# Designing a minibinder against a Pseudomonadota transmembrane protein

The target is a transmembrane protein from Pseudomonadota, and the sequence used here may be just one of its domains. The site is mostly helical, with aromatic and aliphatic side chains interspersed with charged and polar ones. All structures and binding outcomes here are computed, not measured.

Target sequence: MNAAQDSDWVEDVLHFWFEELEARDWFSKNAAVDAEIEKRFGALHEYHSDKDAADFLGSFKEALAAIILFDQFSRNLFRGNPLSFASDPLGLALARAMVAKGWDDDLAPEQRIFAYLPLEHSEDLADQNTAVGLIAALGNAEFTRYAKAHRNVIARFGRFPHRNEVLGRISTPEEQAYLRKPGSGF

The starting binder, 63 residues long: MAKEEILEILEEARELVERDEELDFARERIDEMIEKVEEGGDDVELSLEEWLSLFHIFLFFIN

A model of the two together, with the target as the first chain:
Amino acid sequence: MNAAQDSDWVEDVLHFWFEELEARDWFSKNAAVDAEIEKRFGALHEYHSDKDAADFLGSFKEALAAIILFDQFSRNLFRGNPLSFASDPLGLALARAMVAKGWDDDLAPEQRIFAYLPLEHSEDLADQNTAVGLIAALGNAEFTRYAKAHRNVIARFGRFPHRNEVLGRISTPEEQAYLRKPGSGF
Amino acid sequence: MAKEEILEILEEARELVERDEELDFARERIDEMIEKVEEGGDDVELSLEEWLSLFHIFLFFIN
């Protein structure tokens, strides 16, 4: 029996992220949080990472837990590695489905922020426009400004230049100027 | 979280927003948080909204 197939993984993910962690734990590069995610959820992430979004649409809780698993835990598990972004298409498909079903209407405000993050992480301008609209509807002007900042980057470059080094993508001269990095390669 | 640790996080966030013109709007916000923490006692804490602001900043650069 594979521990990743435990029937309670949805509640385990949601309880960890929203109840065991505090807001100060979500943003930081925290080695203890990363290690705990690896220990408790690394096998789960690996087991589920080749499935389709439809496999996680049994309930809004399952969809949200899968979004956390693929959009957030991927970044905790694989910092500085292209694998940080490899599950983004799956997280994005889940976020789109959650919105299409209206399931985000029933989420608490902080859960709703995380449900929308895969759209904000998308390098597709249409997804960025959707994210700005949904985040603006939350009524927080500051969060709206962050969403618009993400959209401005995609509108300008078609991608997030900050990911170029990790993904092995060569930055254009315009992206280099934006990143304020030396273009030397020395 | 200790006051010094909060200040380290804020200084890192300040450095990040200085690197990116899309986040220029956040500089004053971070400076206000730094002042709050520096003037506060050893038990000073940031609000949920302040932590979420920092979350969005770090997310912008590490994702």

The binder's third helix supplies most of the starting interface, meeting target residues such as W26, F27, L117, F143 and Y146. Its second helix touches target E142, R145 and Y146, while the loop after its first helix reaches target N152 and Y178. Each variant is made from the best design so far, called the template.

1. Predicted binding by the E49R variant trails that of the template. In the binder's third helix, E49 hydrogen bonds to target N140 but sits near the like charge of target E142. Arginine removes that repulsion, yet only grazes N140, and binder S53 loses its hydrogen bond to target Y146. The lost contacts seem to outweigh the better charge match.

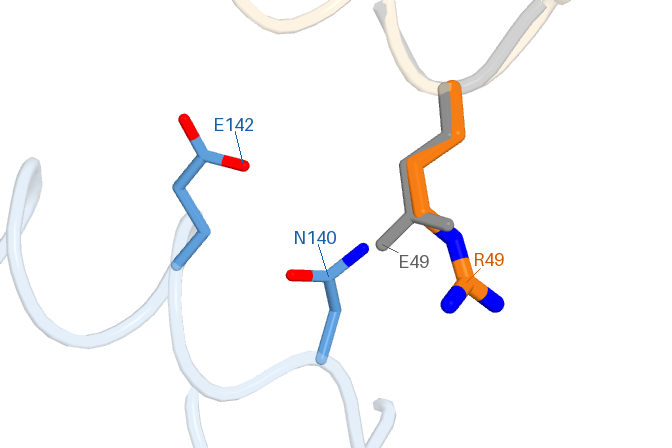
E49R beside target N140 and E142, with the old side chain in gray, the new one in orange and target residues in blue. In every panel, a dashed line is a polar contact in that particular model; a bond that most other predictions lack is treated as absent in the text.

2. For the D20E variant, the interface is predicted to bind about as well as before. The longer acid in this binder loop still packs against and hydrogen bonds to target Y178, but gives up a hydrogen bond to target H162, which suggests that bond is dispensable. The template keeps D20.

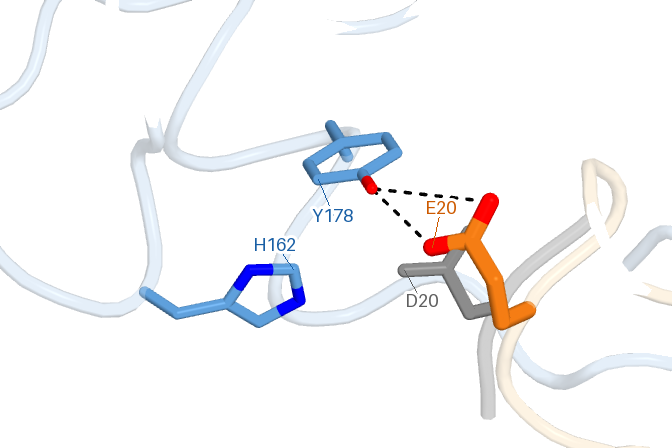
D20E with target H162 and Y178.

3. After L54Y, modelled binding deteriorates sharply. Binder L54, in the third helix, only brushes target F27, and the tyrosine variant cannot be placed reliably on the target. The larger ring may be hard to accommodate, but there are no dependable contacts to explain the result.

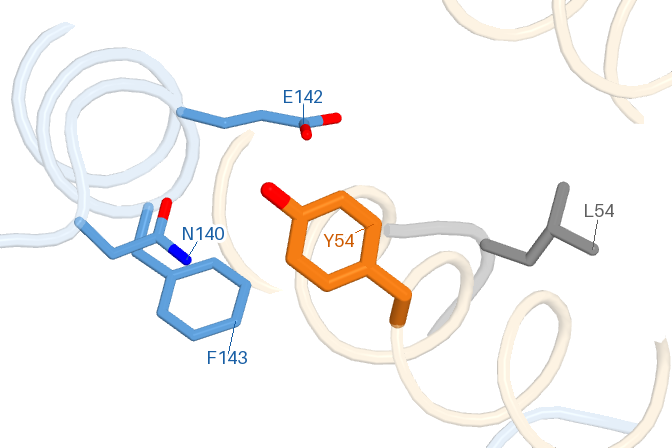
L54Y laid onto the template's pose, with target N140, E142 and F143.

4. Our model suggests that M1E hinders recognition of the target. The binder's first residue, methionine, rests against target R24. Glutamate could in principle pair with that arginine, but it makes no lasting contact, perhaps because an exposed charge at a chain end is readily satisfied by water.

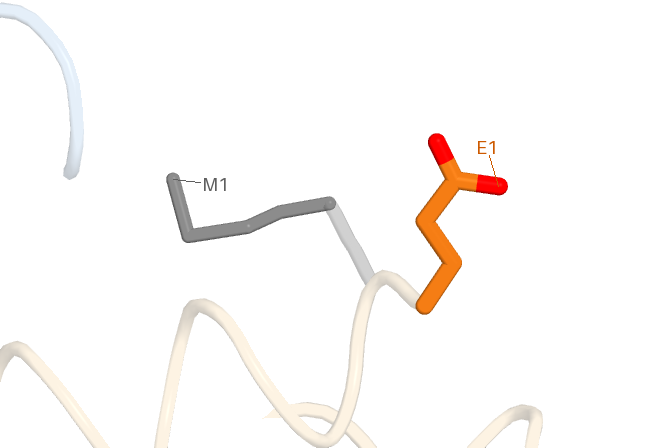
M1E, with the old binder laid onto the new pose.

5. With F58V and L59F together, predicted binding falls far behind the template's. In the third helix, valine still meets target F27, though with a smaller side chain. Phenylalanine at binder position 59 keeps target H121 but trades target L117 for R75. Either change could loosen the hydrophobic fit, and their effects cannot be separated.

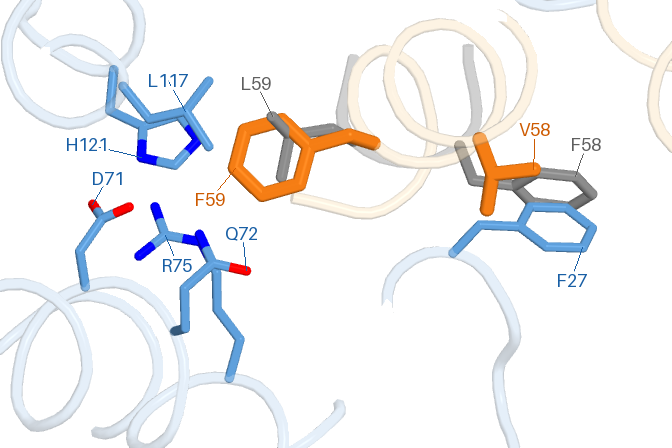
F58V and L59F among target F27, R75, L117 and H121.

6. The variant carrying L52S and L59K is expected to bind far worse. Serine at binder position 52 keeps target F143 but no longer reaches W26. Lysine at 59 leaves target L117 and H121 for a hydrogen bond to Q72. Making two third-helix leucines polar probably sacrifices more packing than that bond repays, though neither change can be blamed alone.

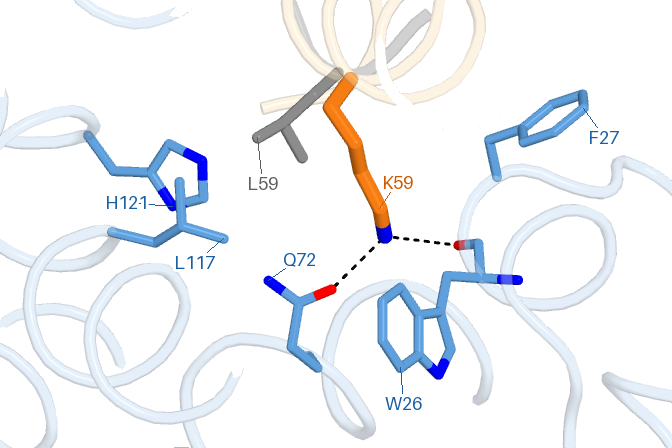
L59K with target W26, F27, Q72, L117 and H121.

7. After S53T, predicted binding improves. Serine in the binder's third helix hydrogen bonds to target E142 and Y146. Threonine keeps only the bond to E142, but also packs against that residue. Its extra methyl group plausibly gives a closer fit while preserving a useful hydroxyl. This variant becomes the template.

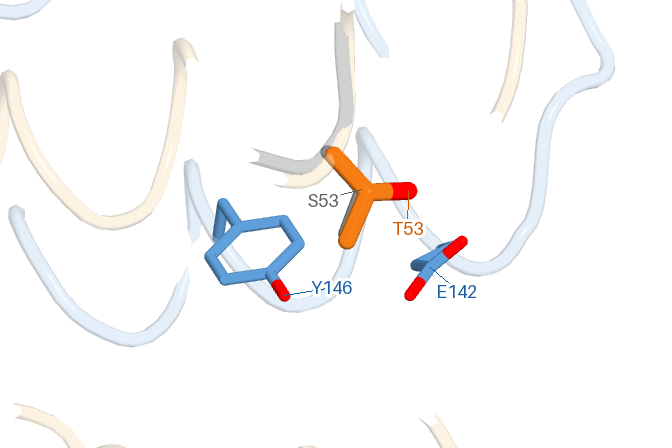
S53T with target E142 and Y146.

8. The model suggests that N63Y weakens recognition. The binder's terminal asparagine both hydrogen bonds to and lies against target R75. Tyrosine retains the packing and adds target H121, but loses the hydrogen bond. A compact polar group appears to suit this spot better than a large ring.

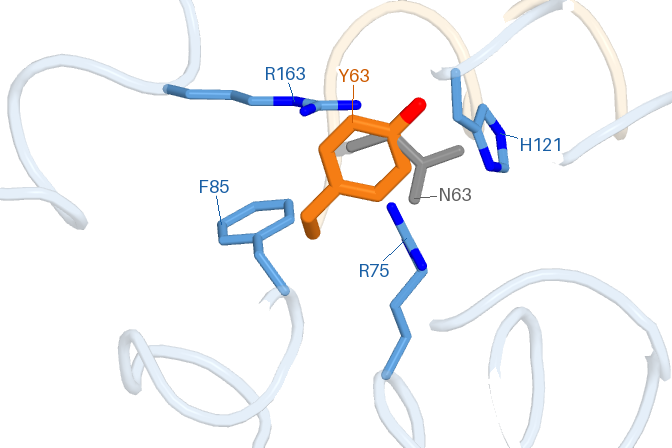
N63Y with target R75, F85, H121 and R163.

9. Computed binding by the E21I and H56Y variant trails that of the template. Isoleucine in the binder loop loses the salt bridge to target R156 and finds no stable partner. In the third helix, tyrosine meets target F143 and Y146 as histidine does, while binder L59 loses target L117. The cost could come from the missing charge, the shifted packing or both.

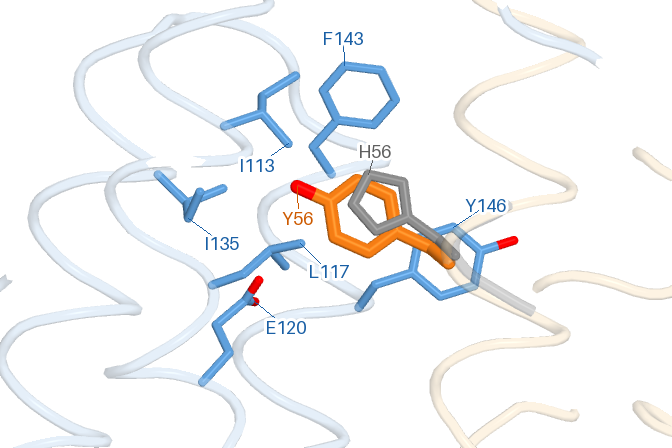
H56Y among target I113, L117, E120, F143 and Y146.

10. For the H56F variant, the interface is predicted to bind much as before. Phenylalanine keeps the contacts with target F143 and Y146 and adds I113. These hydrophobic neighbors appear to accept either ring, and the extra contact brings no clear benefit. The template keeps H56.

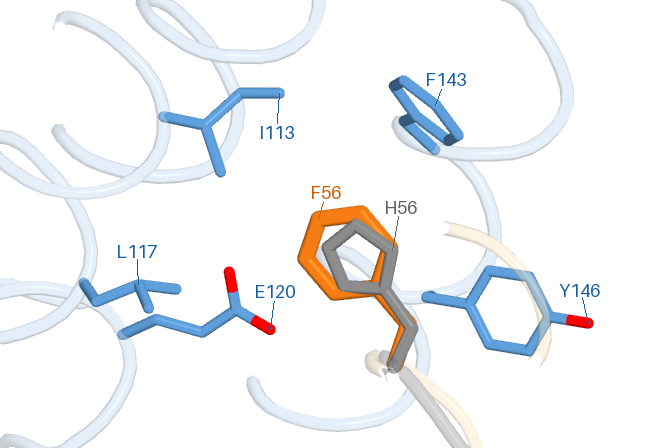
H56F among target I113, L117, E120, F143 and Y146.

11. After D20V and F25I, modelled binding deteriorates greatly. Valine in the binder loop cannot make aspartate's hydrogen bonds to target H162 and Y178, and only skims Y178 and K181. In the second helix, isoleucine keeps target R145 but loses Y146. A polar anchor and an aromatic contact disappear together, so either may be responsible.

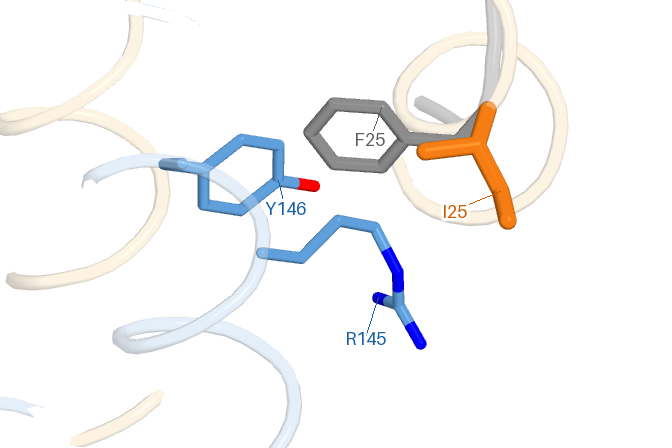
F25I with target R145 and Y146.

12. Our model suggests that combining I9Y and F60Y hinders recognition. Binder Y9, in the first helix, still meets target F27. Binder Y60, in the third, keeps target A149, H150 and V153, adding contact with H162 and a hydrogen bond to Y178. The contacts do not explain the decline, a reminder that more of them need not mean a better design.

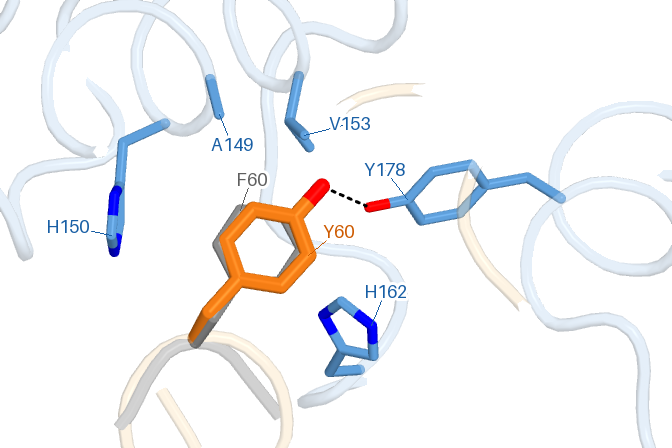
F60Y with target A149, H150, V153, H162 and Y178.

13. Predicted binding by the E22G variant falls far short of the template's. Glutamate in the binder loop packs against and hydrogen bonds to target N152, whereas glycine scarcely reaches target A149. Neighboring binder E21 also loses its salt bridge to target R156. Removing the side chain probably both releases an anchor and makes the loop more flexible.

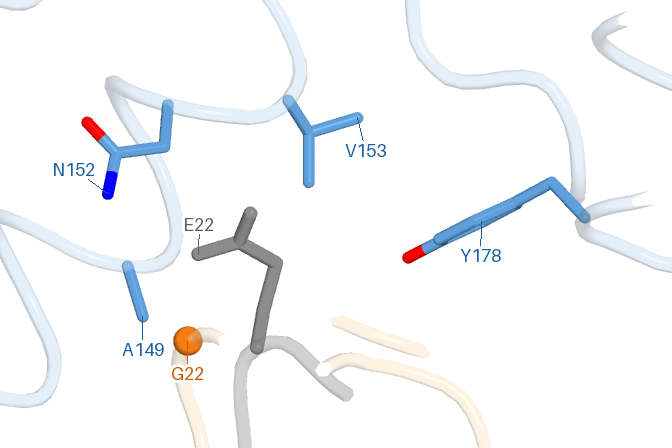
E22G with target A149, N152, V153 and Y178.

14. With H56F and I62D together, the interface is predicted to bind better. Binder F56 again adds target I113. At the end of the third helix, isoleucine hardly touches target R79, while aspartate forms salt bridges with both target K29 and R79. Since H56F alone makes little difference, this charge pairing is the likely source of the gain, although the changes may cooperate. Both enter the template.

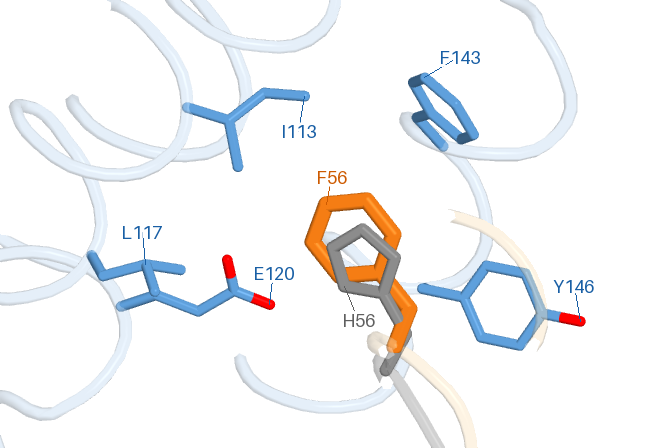
H56F in the paired variant, with target I113, L117, E120, F143 and Y146.

15. After L54V, computed binding remains comparable. In the current template, binder L54 lies against target F27, and the smaller valine preserves that hydrophobic contact. A salt bridge between binder E21 and target K181 disappears at no evident cost. The template keeps L54.

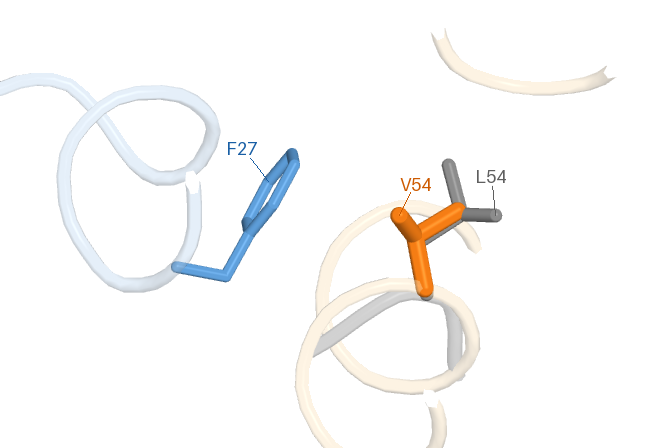
L54V beside target F27.

16. The model suggests that L16M with F25I severely impairs recognition. Binder position 16, in the first helix, has no persistent target contact before or after. Binder I25 still meets target R145 and Y146, but binder I57 loses Y146 and binder N63 loses target F160. Both variants containing F25I fare badly, which hints that the ring matters, though neither isolates it.

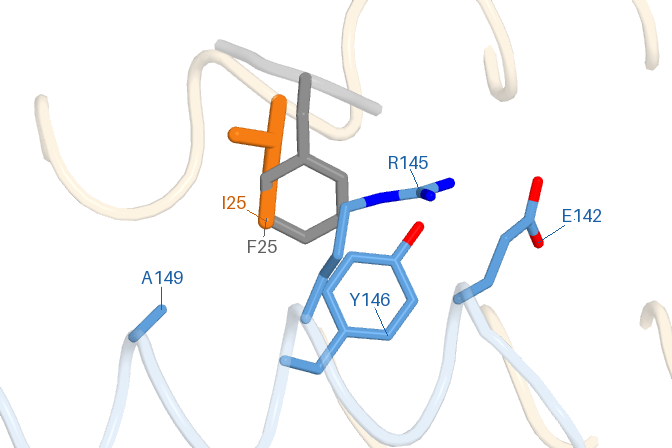
F25I with target E142, R145, Y146 and A149.

17. Predicted binding by the L48K variant resembles that of the template. In the third helix, leucine's packing against target W26 gives way to a salt bridge with target E110. Some packing elsewhere is lost, including binder L52 against target I113. The gains and losses appear to cancel, and the template keeps L48.

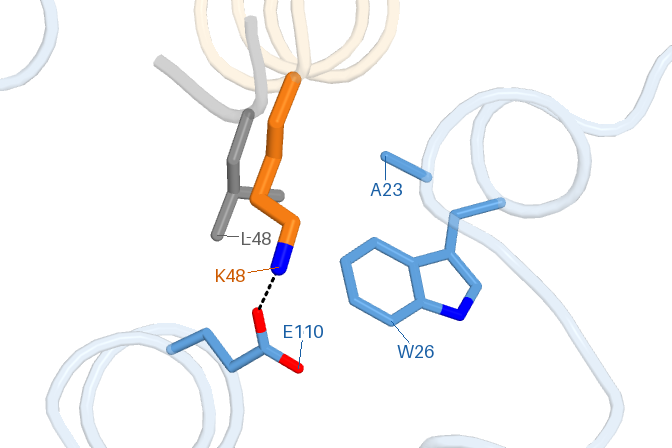
L48K with target A23, W26 and E110.

The best design is variant 14, which carries S53T, H56F and I62D. It has a confidently modelled interface and is predicted to bind far better than the starting binder.

Its sequence: MAKEEILEILEEARELVERDEELDFARERIDEMIEKVEEGGDDVELSLEEWLTLFFIFLFFDN

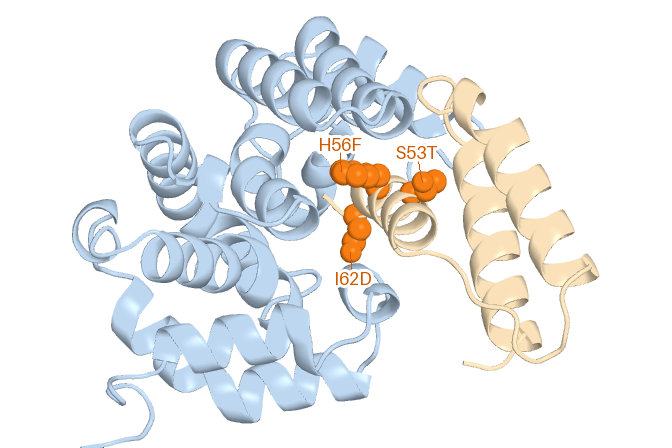
The final complex, with the target in pale blue, the binder in pale orange and the side chains changed by S53T, H56F and I62D as orange spheres.

What does this target want from a binder? The predictions favor a hydrophobic third helix, with binder W51, L52, F55 and F58 around target W26 and F27, binder L59 against target L117 and H121, and binder F60 against target A149, H150 and V153. Binder position 56 accepts histidine or phenylalanine, 54 leucine or valine, and 48 leucine or lysine.

Around that core, they favor threonine at binder position 53 beside target E142, aspartate at 62 facing target K29 and R79, an acid at 20 for target Y178, and glutamate at 22 for target N152. Binder M1, E49, N63 and probably F25 are worth keeping. They argue against glycine at binder position 22 and tyrosine at 54 or 63. Less certainly, because the evidence comes from paired changes, they also discourage shrinking, enlarging or adding polarity to the binder's core residues L52, F58, L59 and F60.